User: How can a binder grip a surface where acidic side chains sit among hydrophobic patches and exposed backbone? The target is bleomycin resistance protein, and the binder is an 82-residue minibinder.

Target: MLTGQHGGVSFNHSPALVPELLVTDIATSIEFWCGLCGFDIAYQRADEGFAYLTREHAHVMLEQAGIGRNWITAPLERPLGRGINFQITVTELDPILASLETANHALFMPPETKWYRVGDEETGVRQFLVTDPDGYLIRFQESLGRRRGSGPPRPTHPGRS

Starting binder: MTREYTLRSGIRVRVSLSPNAFVIAHHSNGLRVVMNQRSVIYLDKNGNILAVERVDVRSAEEQERYARIIAERAVELDRAAQ

Backbone model:
Amino acid sequence: MLTGQHGGVSFNHSPALVPELLVTDIATSIEFWCGLCGFDIAYQRADEGFAYLTREHAHVMLEQAGIGRNWITAPLERPLGRGINFQITVTELDPILASLETANHALFMPPETKWYRVGDEETGVRQFLVTDPDGYLIRFQESLGRRRGSGPPRPTHPGRS
Amino acid sequence: MTREYTLRSGIRVRVSLSPNAFVIAHHSNGLRVVMNQRSVIYLDKNGNILAVERVDVRSAEEQERYARIIAERAVELDRAAQ
């Protein structure tokens, strides 16, 4: 479904799904998402306590509970967002990790590196998990690209003898 | 790293600078400023966004130079909004 047209070119490059997080203090959330995690504010509606955030290809909306119209399915209890995590792919994890460390913001899970087999290659990811000020769980992930999947230098299954 | 400044207005500010780009300032009067390499976000004492400005900060030296500048500008923006 198209949302706009201009000279035969659609300008709708926004993701089809953008999470909107109800937050208890939007200033504190902006400190975390923008100050520690490097998001930018694409636009805002200050009278609604609303900010639209982007970083690379990731889009997240923040809305402060109790200011504007809120869609609340049940009473909110911390940690917010129970049962959901947001995987956010970024080019480099280290600047985010450094800012979190400087702010003494504890991680949910420390950085790990995993290589997965894909045919005769491996694809690598580096990732860590952190909660935002309201408890929303984020998995920041950095792609390490592909490499030849040679495995250990020795065969893992020696021939039958 | 944390630094403290006293601004021209007499307002005290605590600034946290993280490696590779980020500045967070908390003013004694409740103002907050958040800077990354591409933007500065100014927040008033009630948590409302006063302004968002573009920057192009490319080095740690620029980041440190900007820390006092943006802290002073936050006071100017807050006064203009009153």
């Amino acid at each position: 479904m198209l949302t706009g047209q201009h000279g035969g070119v659609s300008f709708n490059h926004s993701p089809a799904l953008v999470p909107e997080l109800l937050v208890t203090d939007i200033a504190t959330s902006i400190e975390f998402w923008c100050g520690l995690c490097g998001f930018d504010i694409a636009y805002q509606r200050a009278d609604e306590g609303f900010a639209y955030l982007t970083r690379e290809h990731a889009h997240v909306m923040l809305e402060q509970a109790g200011i504007g119209r809120n869609w609340i399915t049940a009473p909110l209890e911390r940690p917010l967002g129970r049962g959901i995590n947001f995987q956010i792919t970024v080019t480099e994890l280290d600047p985010i990790l450094a800012s979190l460390e400087t702010a003494n913001h504890a991680l949910f899970m420390p950085p790990e590196t995993k290589w997965y087999r894909v045919g005769d290659e491996e694809t690598g990811v580096r990732q860590f998990l952190v909660t935002d000020p309201d408890g929303y769980l984020i998995r920041f992930q950095e792609s390490l690209g592909r490499r030849r999947g040679s495995g250990p230098p020795r065969p893992t299954h020696p021939g039958r003898s | 790293m944390t630094r403290e400044y006293t601004l021209r207005s007499g307002i005290r500010v605590r600034v946290s600078l993280s490696p590779n780009a980020f500045v967070i300032a908390h003013h004694s009067n409740g103002l907050r400023v958040v800077m990354n390499q591409r933007s500065v976000i100014y927040l008033d004492k009630n948590g409302n966004i006063l302004a968002v400005e573009r920057v192009d900060v490319r080095s740690a030296e620029e980041q440190e130079r900007y820390a006092r500048i943006i802290a002073e500008r936050a006071v100017e923006l807050d006064r203009a909004a009153q």

Model: It has to cover nonpolar surface while compensating polar groups for the water they lose. Here the binder lays its strands across target helices, loops and a strand. All the structures and binding outcomes come from prediction, and none from experiment. Each mutation is compared with the baseline, the best design so far.

User: What does S39Q do in the first round?

Model: It is predicted to boost binding greatly. The serine on binder strand 5 only grazes target D40, whereas glutamine rests against it and hydrogen-bonds to the backbone of target I41. The extra reach probably explains the gain, and Q39 enters the baseline.

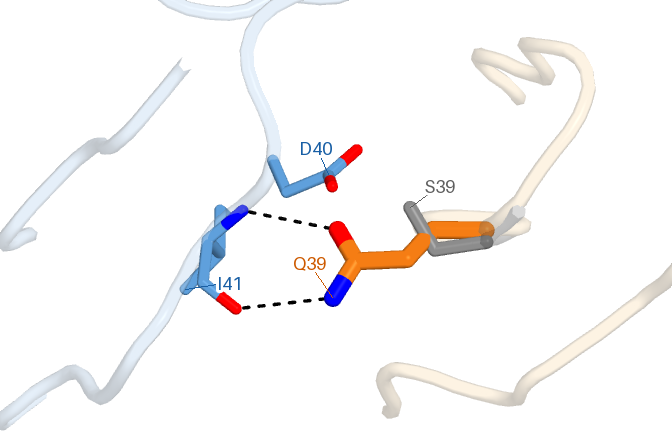
S39Q beside target D40 and I41, with the old side chain gray, the new one orange and target residues blue. The close-ups each come from a single predicted structure, whose polar contacts are dashed; the text follows the consensus of the predictions, so the two can differ.

User: And F22N, on strand 3?

Model: Predicted binding is about the same, so F22 stays. The ring lies against target L36, G38 and S99, while asparagine hydrogen-bonds to target S99 and the G35 backbone. The polar contacts seem to offset the lost packing.

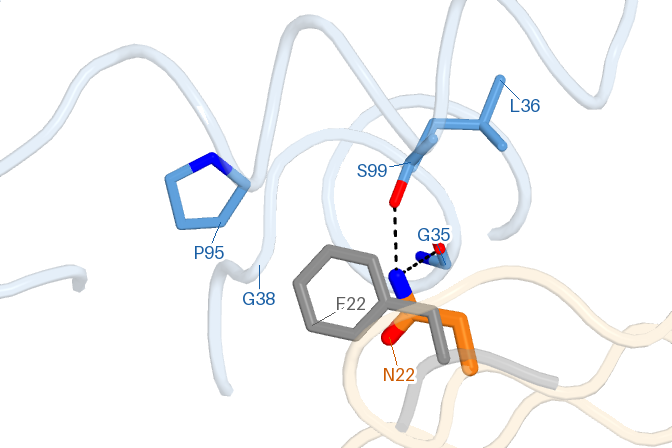
F22N near target G35, L36, G38 and S99.

User: How does R38E fare?

Model: This mutation is predicted to diminish binding. The arginine, in a binder loop, forms a salt bridge with target D40 and a hydrogen bond to the target G38 backbone. Glutamate gives up both and likely repels D40. The baseline keeps R38.

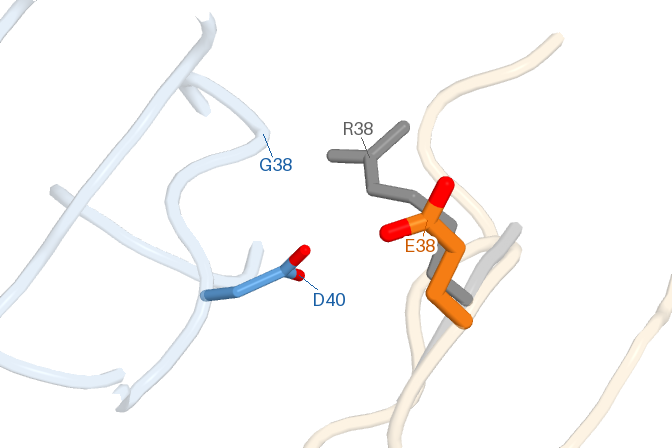
R38E beside target G38 and D40.

User: What about H26E?

Model: Binding is predicted to diminish sharply, so H26 remains. On strand 3, histidine touches and hydrogen-bonds to target E31, where glutamate sets one negative charge beside another. Binder R32 also loses its links to target D25 and T28, suggesting that the disturbance spreads.

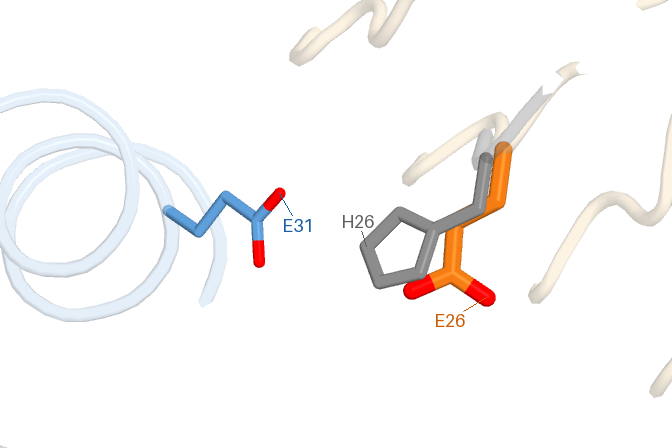
H26E next to target E31.

User: What happens with R32N?

Model: The prediction is for greatly diminished binding. From strand 4, arginine forms salt bridges with target D25 and E31 and hydrogen-bonds to target T28. Asparagine keeps no stable contact, presumably because it lacks both the length and the charge. Binder R38 also ends up near the like charge of target R55. R32 is retained.

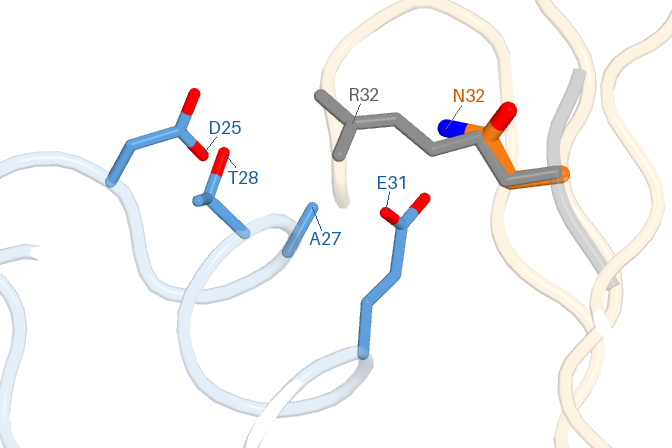
R32N with target D25, A27, T28 and E31.

User: And Q39R?

Model: It is predicted to diminish binding severely, and Q39 stays. Glutamine contacts target D40 and the I41 backbone, but the arginine variant cannot be placed reliably, so its contacts offer no explanation.

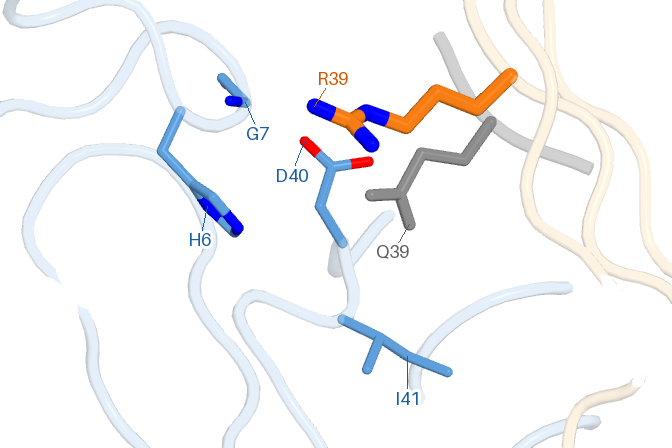
Q39R shown with target D40 and I41.

User: What does N36D do?

Model: Here too, predicted binding is greatly diminished. The strand 4 asparagine hydrogen-bonds to target D40 and the F39 backbone. Aspartate lacks its amide donor and could repel D40, though this is only inference because the variant's modelled arrangement is uncertain. N36 stays.

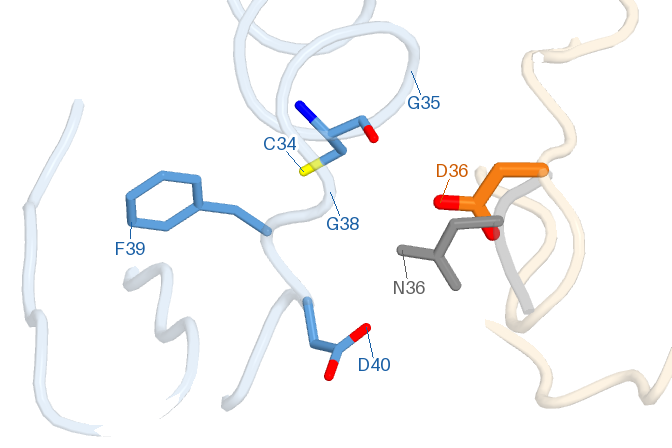
N36D near target C34, F39 and D40.

User: How about I24V?

Model: Valine is predicted to diminish binding. Isoleucine on strand 3 lies against target E31, G35 and L36, while valine, one carbon smaller, no longer reaches L36. The looser fit against this helix is a plausible cause, and I24 remains.

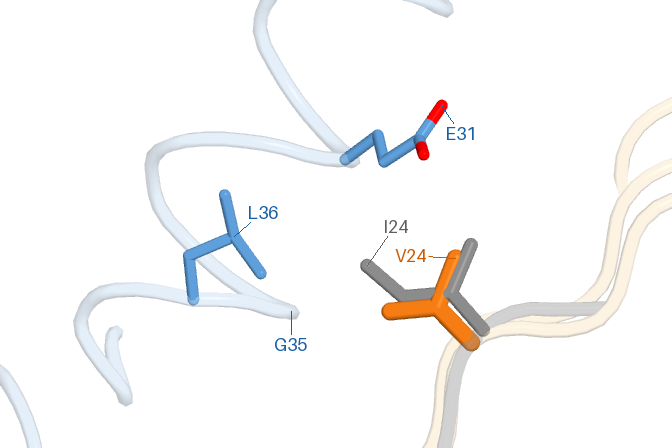
I24V beside target E31, G35 and L36.

User: What comes of R38H?

Model: Predicted binding holds about level. Histidine loses the salt bridge and the bond to the target G38 backbone, but it still touches target D40 and hydrogen-bonds to it. Binder N36 also gains a bond to the target C34 backbone. A hydrogen-bonding partner for D40 may therefore suffice, although the baseline keeps arginine.

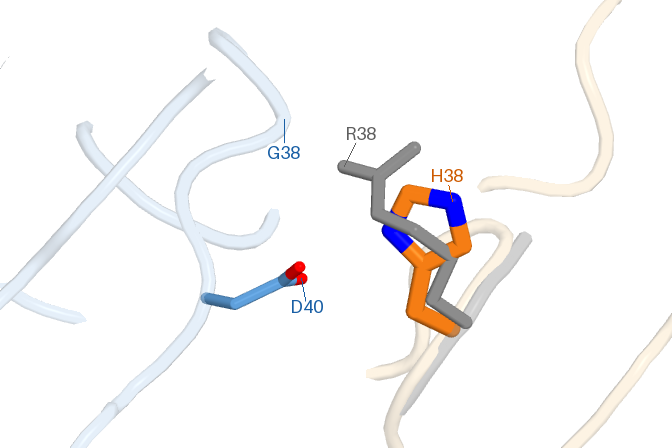
R38H beside target G38 and D40.

User: And I41F, on the binder's strand 5?

Model: It is predicted to diminish binding substantially. Both side chains contact the hydrophobic patch of target I30, C34 and I41, but with phenylalanine, binder V34 loses contact with target C34. The larger, rigid ring may prop the surfaces apart. Isoleucine stays.

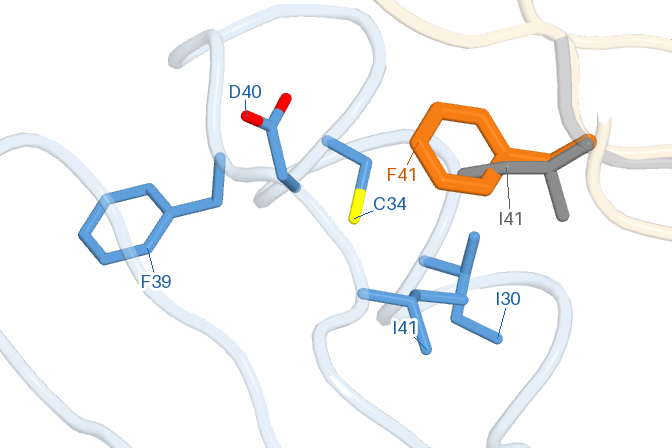
Binder I41F among target I30, C34 and I41.

User: What does the round with S18Y show?

Model: A boost in binding is predicted, and Y18 joins the baseline. Serine on strand 2 touches target S99, whereas tyrosine spreads across target L36, T102 and A103. This broader coverage seems to outweigh binder F22 losing its contact with target S99.

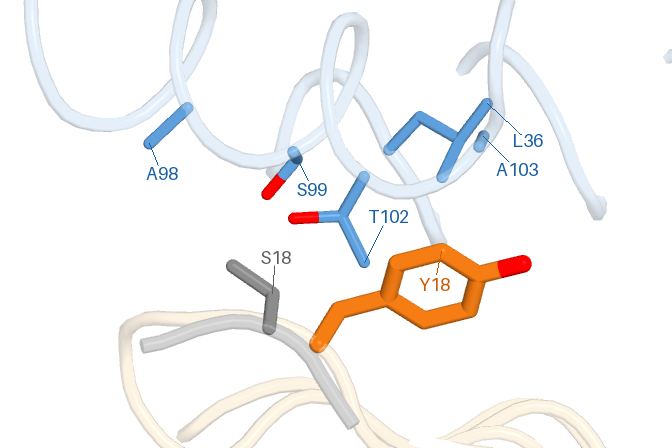
S18Y near target L36, S99, T102 and A103.

User: What about I24Y?

Model: Binding is expected to diminish, so I24 is kept. In this baseline, isoleucine touches target E31 and G35, and tyrosine retains only E31. Binder H26 also loses its hold on target E31, and binder R32 its salt bridge with target D25. The ring apparently unsettles this polar network.

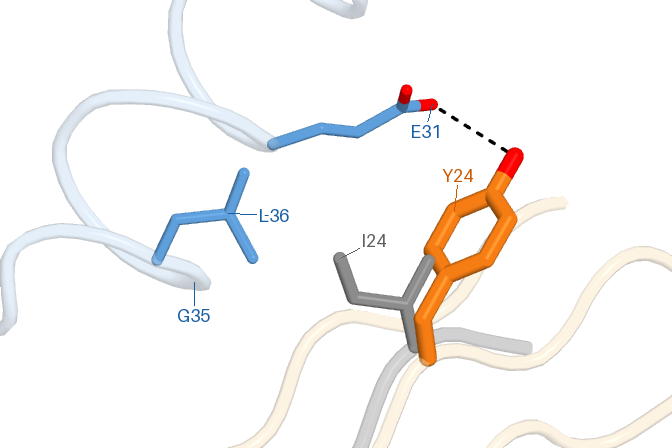
I24Y beside target E31, G35 and L36.

User: And Q39A?

Model: Alanine is predicted to diminish binding greatly. It makes no lasting contact, giving up glutamine's packing against target D40 and I41 along with the backbone hydrogen bond. Binder I24 also slips off target G35. This fits the idea that Q39, which stays, supplies a polar group at a suitable distance.

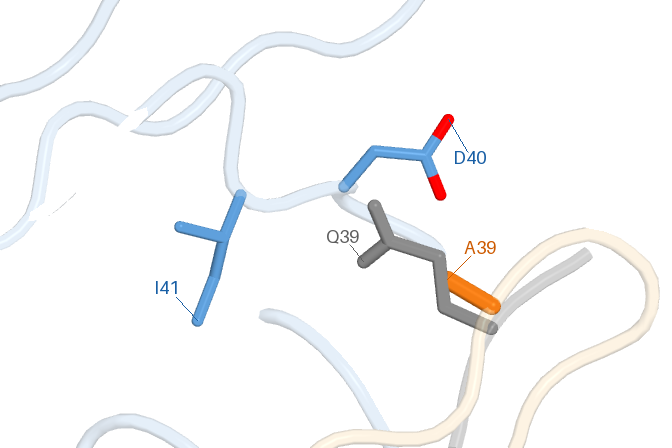
Q39A beside target D40 and I41.

User: How does F22A turn out?

Model: It is predicted to boost binding, and A22 is carried forward. Phenylalanine covers target G35, L36 and G38, while alanine merely brushes G35. Binder I24 loses contact with target G35, but binder V34 gains target I30, and binder N36 bonds to the target C34 backbone. Removing bulk may let strand 4 settle closer. Mid-sized asparagine makes little predicted difference here, though that comparison is on a baseline without Y18.

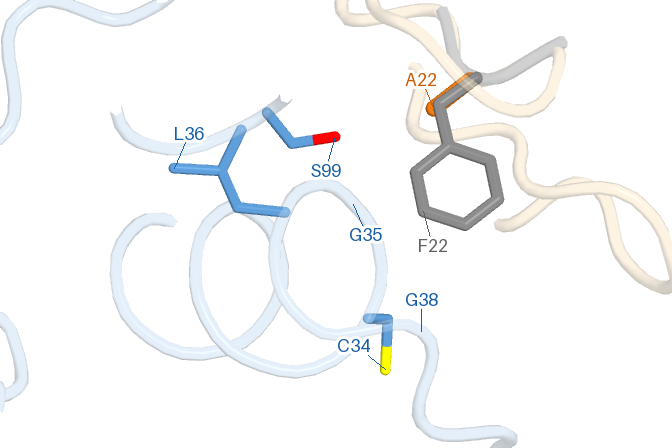
F22A near target C34, G35, L36 and G38.

User: What about L17V?

Model: Predicted binding is essentially unchanged. Either residue on strand 2 only skims target T102, so there is probably little to gain or lose. L17 remains.

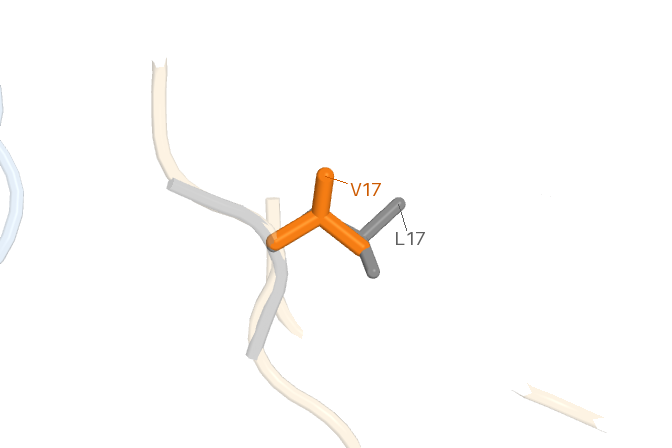
L17V, with no target residue close enough to be drawn.

User: And A21L?

Model: No appreciable change in binding is predicted, so A21 stays. Neither residue in this binder loop makes steady contact with the target. Binder Y18 gains contact with target S99, and binder N20 bonds to the backbones of target G35 and L36, but the contacts do not explain why these additions bring no benefit.

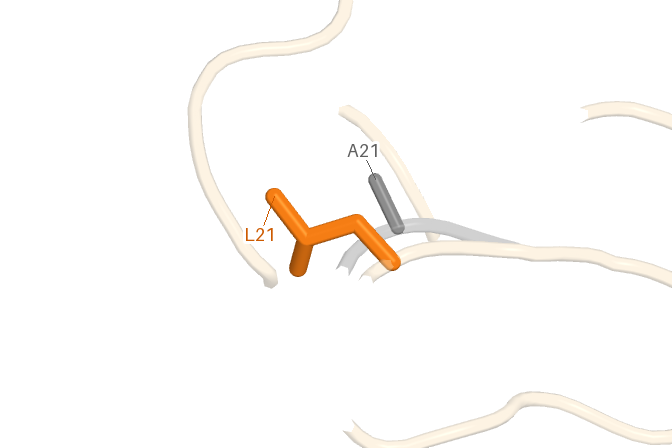
A21L, with no target residue near enough to be shown.

User: Which design comes out best overall?

Model: The one carrying S18Y+F22A+S39Q. Together these mutations are predicted to boost binding greatly over the start, and the interface is modelled with confidence.

Final binder: MTREYTLRSGIRVRVSLYPNAAVIAHHSNGLRVVMNQRQVIYLDKNGNILAVERVDVRSAEEQERYARIIAERAVELDRAAQ

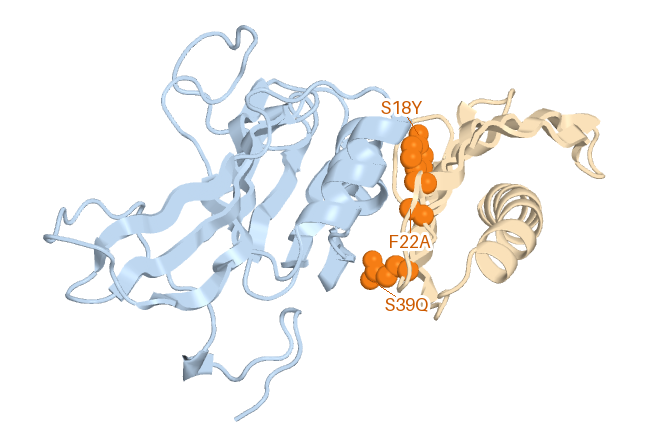
The final complex, with the target pale blue, the binder pale orange and the side chains of S18Y+F22A+S39Q as orange spheres.

User: So what does this target want from a binder?

Model: The predictions favor positive charge or hydrogen-bond donors facing its acids. That means a long cation at binder position 32 for target D25 and E31, histidine at 26 for target E31, and arginine or histidine at 38 for target D40. Neutral amides at binder N36 and Q39 suit the exposed backbone around target D40.

For packing, they favor isoleucine at binder positions 24 and 41, the latter joining binder V34 over target I30 and C34. Tyrosine at binder position 18 covers target L36, T102 and A103, and pairs well with a small residue at binder position 22.

On the binder, the predictions argue against acids at 26, 36 and 38, aromatic rings at 24 and 41, and shortened side chains at 24, 32 and 39. They also disfavor arginine at 39, so a nearby target acid is not reason enough to add a positive charge.